The target is a bacterial nuclear transport factor 2 family protein.

Target sequence: MDPSNQGVKPKLDGLITEFFRAVSFETGGVPPYETIRDLFIERALLIKNVGTTPEISSVDEFIRPREALVRSGTLARFHEAEVSESTLIFGNVAHRFSAYTKSGTSSGIAFEARGMITTQFINTPAGWKMSAMA

Starting binder: QEYEIVAETEEELRARLLEFLDSLDDDDEEESEEEREIAERLAAALAMLYDDFFGNAGEEIRLRFKRQ

All structures, and all judgments of whether binding rises, falls or holds, are computed rather than measured.

## Variant 1

With binder substitutions Asn56Leu, Glu59Gln and Leu63Gln, predicted association with the target deteriorates sharply. In the starting design, which remains the reference, loop residue Asn56 skims the target, Glu59 rests on target Arg114, and strand residue Leu63 covers target Ile109 and Phe111. The variant has no reliable pose, but a polar amide probably suits that hydrophobic pair poorly.

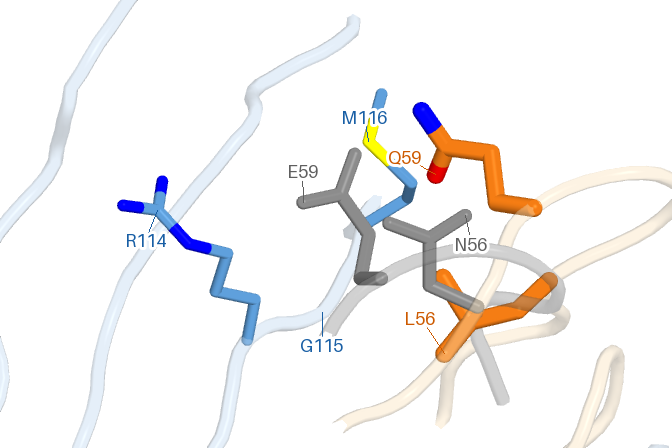
Asn56Leu and Glu59Gln near target Arg114, Gly115 and Met116, with old side chains gray, new ones orange and target residues blue. These views use one predicted model apiece and draw its polar contacts as dashes; only those that persist from model to model count as bonds in the text.

## Variant 2

For Leu49Gln, Leu63Glu and Arg64Asn, computed binding strength shrinks greatly. Both reference leucines touch target Phe111, and Arg64 forms a salt bridge with target Glu112. The variant cannot be placed confidently, though losing hydrophobic cover and a charge pair could explain the drop.

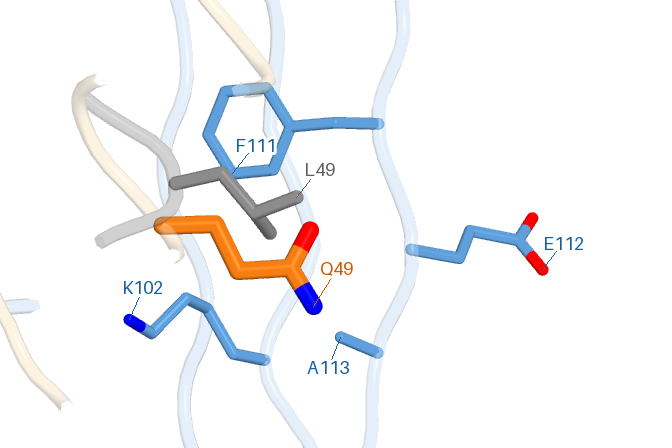
Leu49Gln, overlaid on the reference pose, near target Lys102 and Phe111.

## Variant 3

What Arg41Phe, Leu42Tyr and Glu60Asp do is reduce predicted binding. On the binder's second helix, Arg41 hydrogen-bonds to the backbone of target Ser107 and joins Leu42 against target Ile109, while loop residue Glu60 is peripheral. Phenylalanine cannot supply that bond, although the new pose is uncertain.

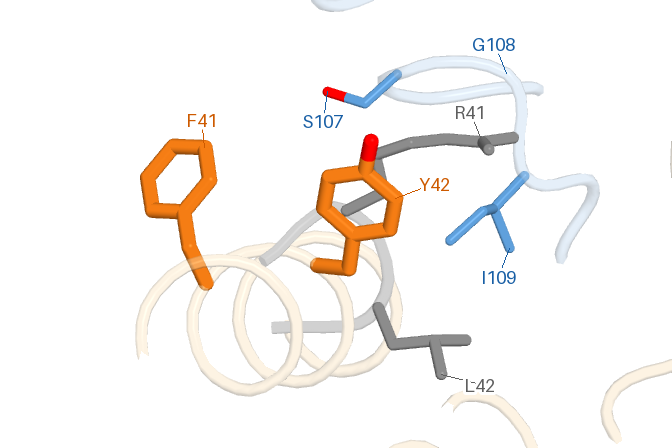
Arg41Phe and Leu42Tyr, overlaid on the reference pose, near target Ser107 and Ile109.

## Variant 4

With Leu42Phe and Asp52Met, modelled association seems to hold, and the reference is unchanged. Phe42 keeps the contact with target Ile109. Met52 trades a salt bridge to target Arg66 for packing against Arg66 and Phe78, and removes a negative charge near target Glu80. These effects may cancel.

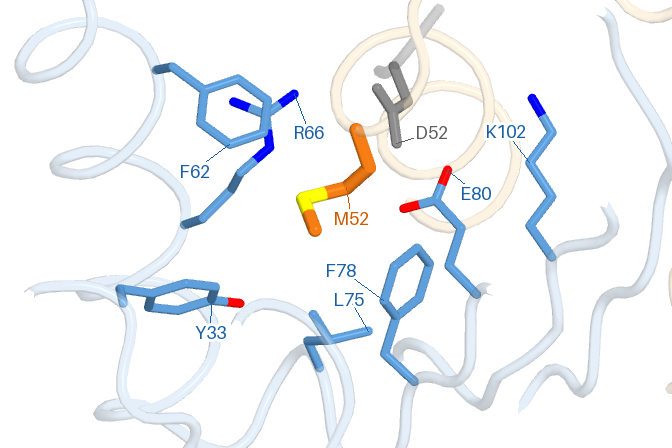
Asp52Met near target Arg66, Phe78 and Glu80.

## Variant 5

For Ala45Ile and Leu49Met, predicted binding strength shrinks. In the reference helix, Ala45 meets target Ile109 and Leu49 meets target Phe111. Both replacements are still hydrophobic, so shape may be the problem, but there is no dependable pose to confirm it.

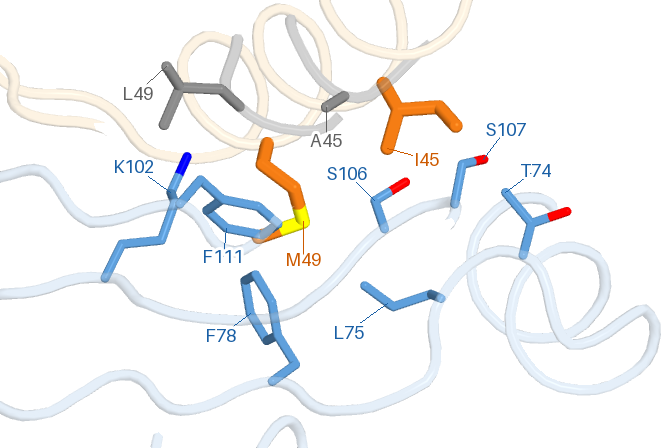
Ala45Ile and Leu49Met, overlaid on the reference pose, near target Lys102, Ser106 and Phe111.

## Variant 6

Together, Glu35Ile, Ala44Glu and Phe54Ile boost predicted binding, and this variant becomes the reference. Where Phe54 made little contact, Ile54 enters a hydrophobic pocket of target Phe19, Leu46, Phe62, Ile117, Met133 and Ala134, largely the site binder Phe53 held before. Glu44 adds a hydrogen bond to target Ser107, while position 35 stays off the interface. The rearranged loop plausibly contributes, though no substitution is tested alone.

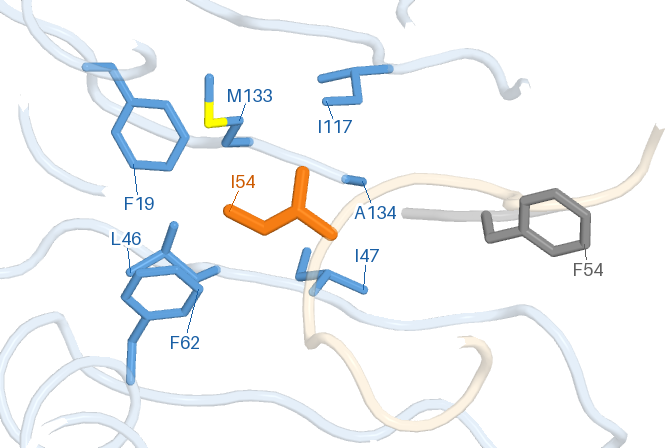
Phe54Ile, with the old binder overlaid on the new pose, among target Leu46, Phe62, Ile117 and Met133.

## Variant 7

With Phe53Gln and Gly58Pro, predicted association improves greatly, and both are carried forward. Phe53, now outside the pocket, only grazes the target, whereas Gln53 hydrogen-bonds to target Tyr100 and Lys102 and lies against Val50. Pro58 gives up a backbone bond to target Arg114 but touches Ala113, and binder Gly55 gains backbone bonds to target Ile47 and Asn49. A better polar match and a stiffer loop may both help.

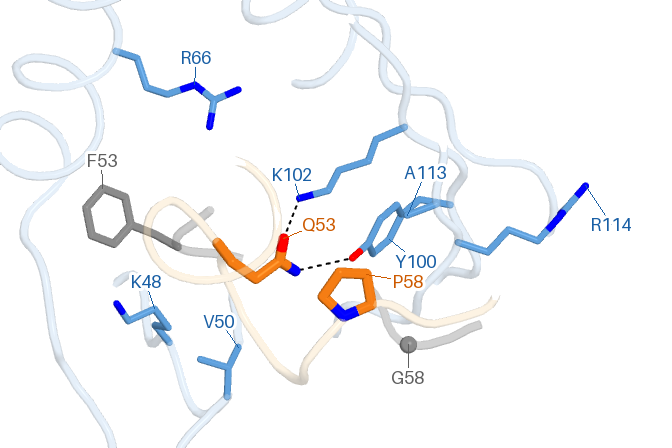
Phe53Gln and Gly58Pro near target Val50, Tyr100, Lys102 and Ala113.

## Variant 8

For Glu10Asp, Ile54Leu and Glu60Asp, computed binding weakens. Leu54 stays in the pocket but loses target Phe62, suggesting that isoleucine's branching fits better. Asp60 preserves the salt bridge to target Arg114, and position 10, on the first helix, loses only a glancing contact.

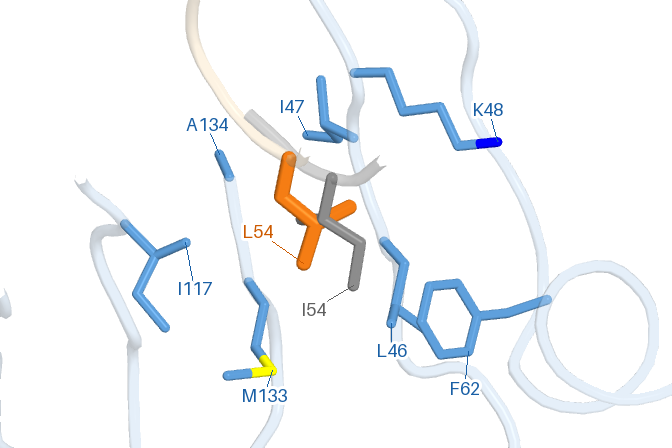
Ile54Leu among target Leu46, Phe62, Ile117 and Met133.

## Variant 9

What Leu42Phe and Ala45Val do is boost predicted binding, giving a new reference. Phe42 still rests on target Ile109. Ala45 reached only that residue, but Val45 also reaches target Ser106 and Phe111. Valine seems to fill spare room beside the helix, though the pair shares the credit.

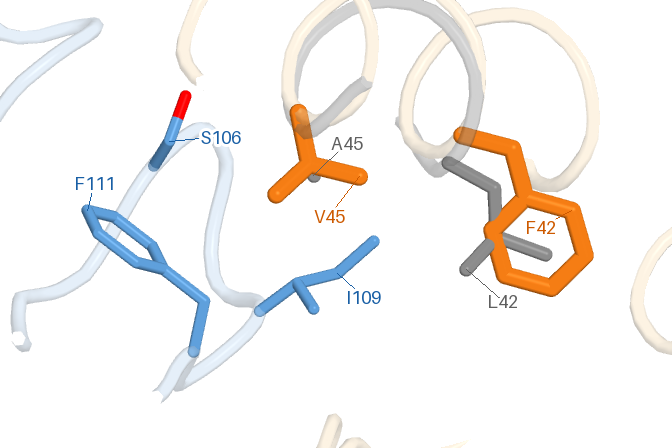
Ala45Val and Leu42Phe against target Ser106, Ile109 and Phe111.

## Variant 10

With Asp52Met and Ala57Glu, modelled association deteriorates. Unlike the loosely engaged Asp52, Met52 lies against target Arg66, Leu69, Leu75 and Phe78. Binder position 57 brushes target Val50 either way. The contacts do not explain the loss.

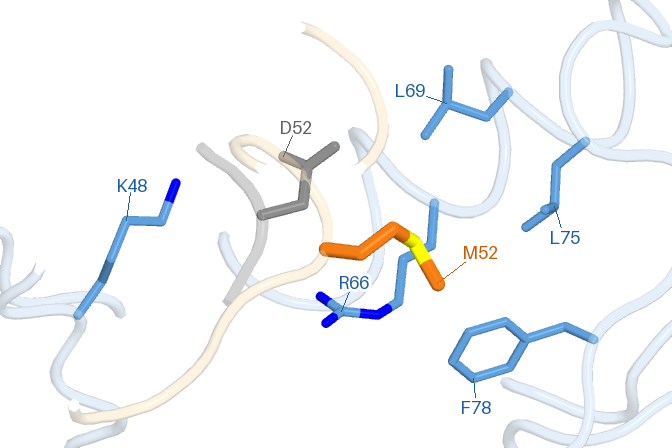
Asp52Met near target Arg66, Leu69, Leu75 and Phe78.

## Variant 11

For Arg41Glu and Phe65Lys, predicted binding strength falls steeply. Both positions still touch target Ile109, but Glu41 loses the hydrogen bond to the backbone of target Ser107. Losing that donor and replacing an aromatic ring with a charge beside a hydrophobic residue may both be costly.

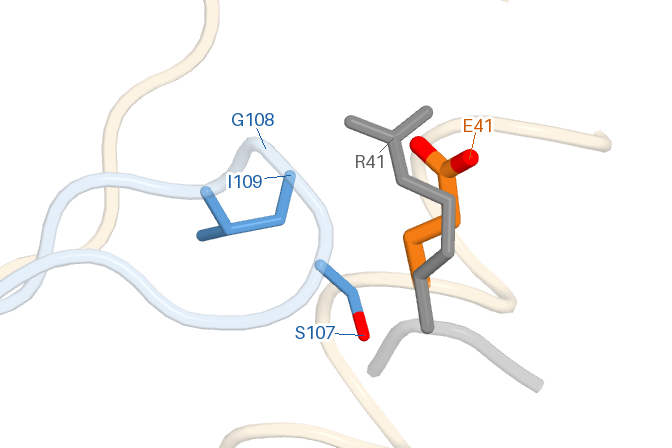
Arg41Glu near target Ser107, Gly108 and Ile109.

## Variant 12

Leu63Lys and Arg64Lys greatly reduce predicted binding, and no trustworthy pose emerges. Lys64 could in principle keep arginine's salt bridge to target Glu112. The likelier cause is the charge replacing Leu63 over target Ile109 and Phe111.

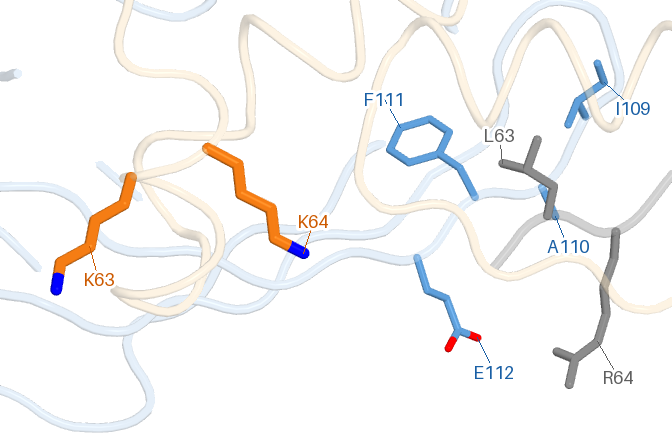
Arg64Lys and Leu63Lys, overlaid on the reference pose, along target Ile109 to Glu112.

## Variant 13

With Phe42Asp and Leu63Trp, computed association deteriorates sharply. Both original side chains converge on target Ile109. The variant's placement is unresolved, but aspartate may be too polar for this patch and tryptophan too large.

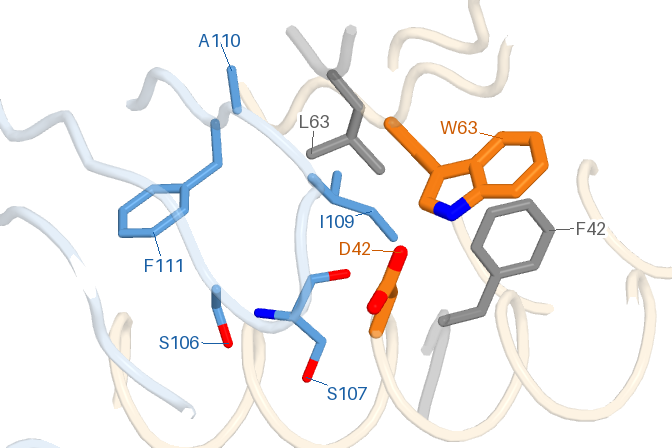
Phe42Asp and Leu63Trp, overlaid on the reference pose, near target Ile109 and Phe111.

## Variant 14

For Val45Ala and Ile61Phe, expected binding strength shrinks greatly. Ala45 loses target Ser106 and Phe111, while Phe61 presses on target Ala113, which Ile61 only skimmed. This is consistent with valine being useful, although the bulkier strand residue may also hurt.

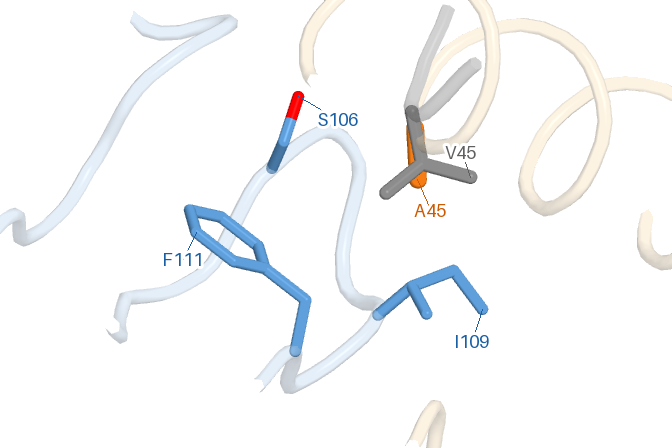
Val45Ala near target Ser106, Ile109 and Phe111.

## Variant 15

What Leu18Asp, Ala57Glu and Lys66Pro do is reduce predicted binding. Glu57 makes closer contact with target Val50 and Pro66 grazes target Gly108, but binder Arg41 loses its bond to target Ser107. Position 18 has no steady target contact, so any harm from aspartate probably comes through the binder's fold.

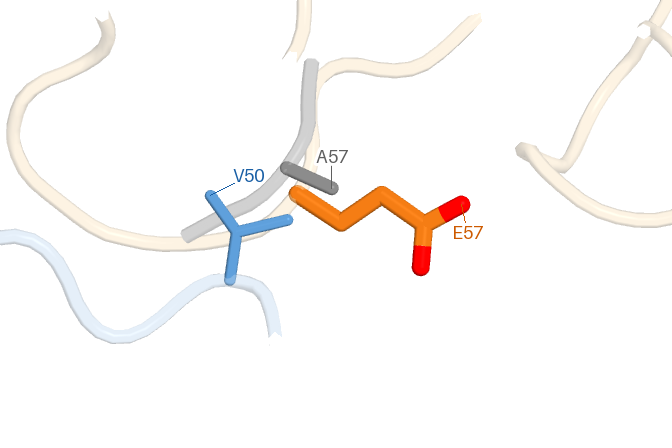
Ala57Glu beside target Val50.

## Variant 16

With Leu21Ala and Pro58Phe, predicted association worsens greatly. Phe58 keeps target Lys102 and adds Ala113, yet the binder's second helix loses packing against target Ser107 and Leu75. Position 21 lies off the interface. Trimming it may loosen the fold, and removing proline may relax the loop.

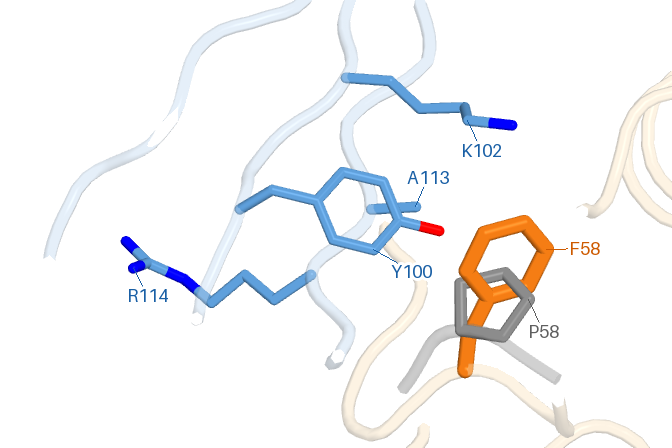
Pro58Phe near target Tyr100, Lys102, Ala113 and Arg114.

## Variant 17

For Leu49Phe, Leu63Phe and Phe65Glu, computed binding strength drops steeply. Phe49 firms up light contacts with target Lys102, Phe111 and Ala113, and binder positions 63 and 65 keep their partners. However, the helix loses contacts with target Ser107, Leu75 and Val50. The larger rings may displace it, and Glu65 puts a charge against target Ile109.

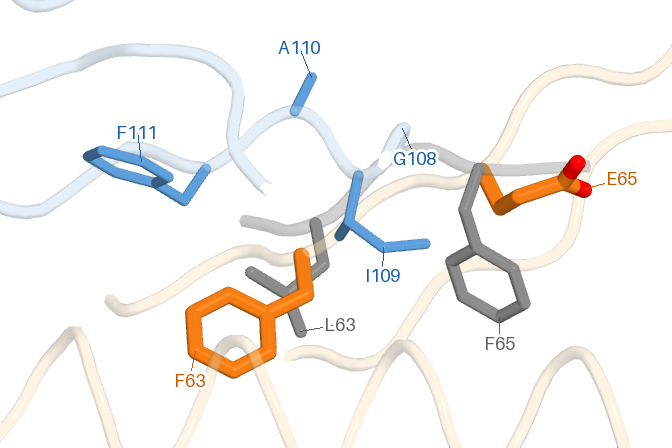
Leu63Phe and Phe65Glu near target Ile109 and Phe111.

## What the target wants

The best design is variant 9, predicted to bind far better than the start. It carries Glu35Ile, Leu42Phe, Ala44Glu, Ala45Val, Phe53Gln, Phe54Ile and Gly58Pro.

Final binder: QEYEIVAETEEELRARLLEFLDSLDDDDEEESEEIREIAERFAEVLAMLYDDQIGNAPEEIRLRFKRQ

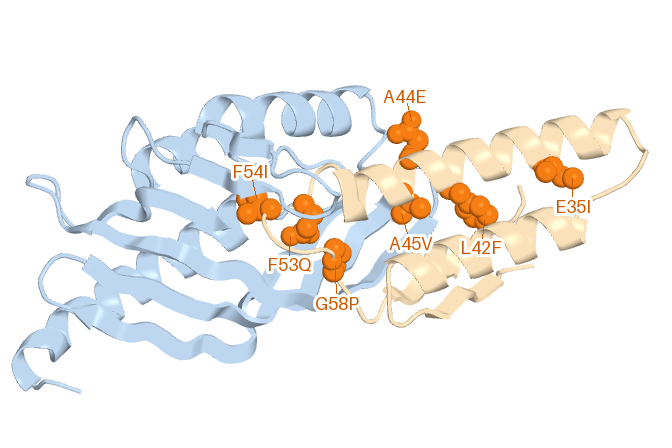
The final complex, with the target pale blue, the binder pale orange and side chains that differ from the start as orange spheres.

The predictions favor hydrophobic cover over the target's Ile109 and Phe111 patch, supplied by binder Phe42, Val45, Leu63 and Phe65. In the binder's loop, they favor Ile54 in the pocket around target Phe62, Gln53 hydrogen-bonding to target Tyr100 and Lys102, and proline at 58.

Polar contacts frame these patches. Binder Arg41 bonds to the backbone of target Ser107, and binder Glu60 and Arg64 form salt bridges with target Arg114 and Glu112, respectively. The backbones of binder Gly55, Arg62 and Arg64 pair with target strands.

Because the substitutions come in groups, individual preferences are inferred. The predictions most consistently disfavor replacing binder Leu63, whether with polar, charged or aromatic residues. They also argue against charges at binder positions 42 and 65, losing Arg41, and disturbing Leu18 or Leu21 in the first helix. Extra bulk at 49, 52, 58 or 61 can add contacts without improving predicted binding.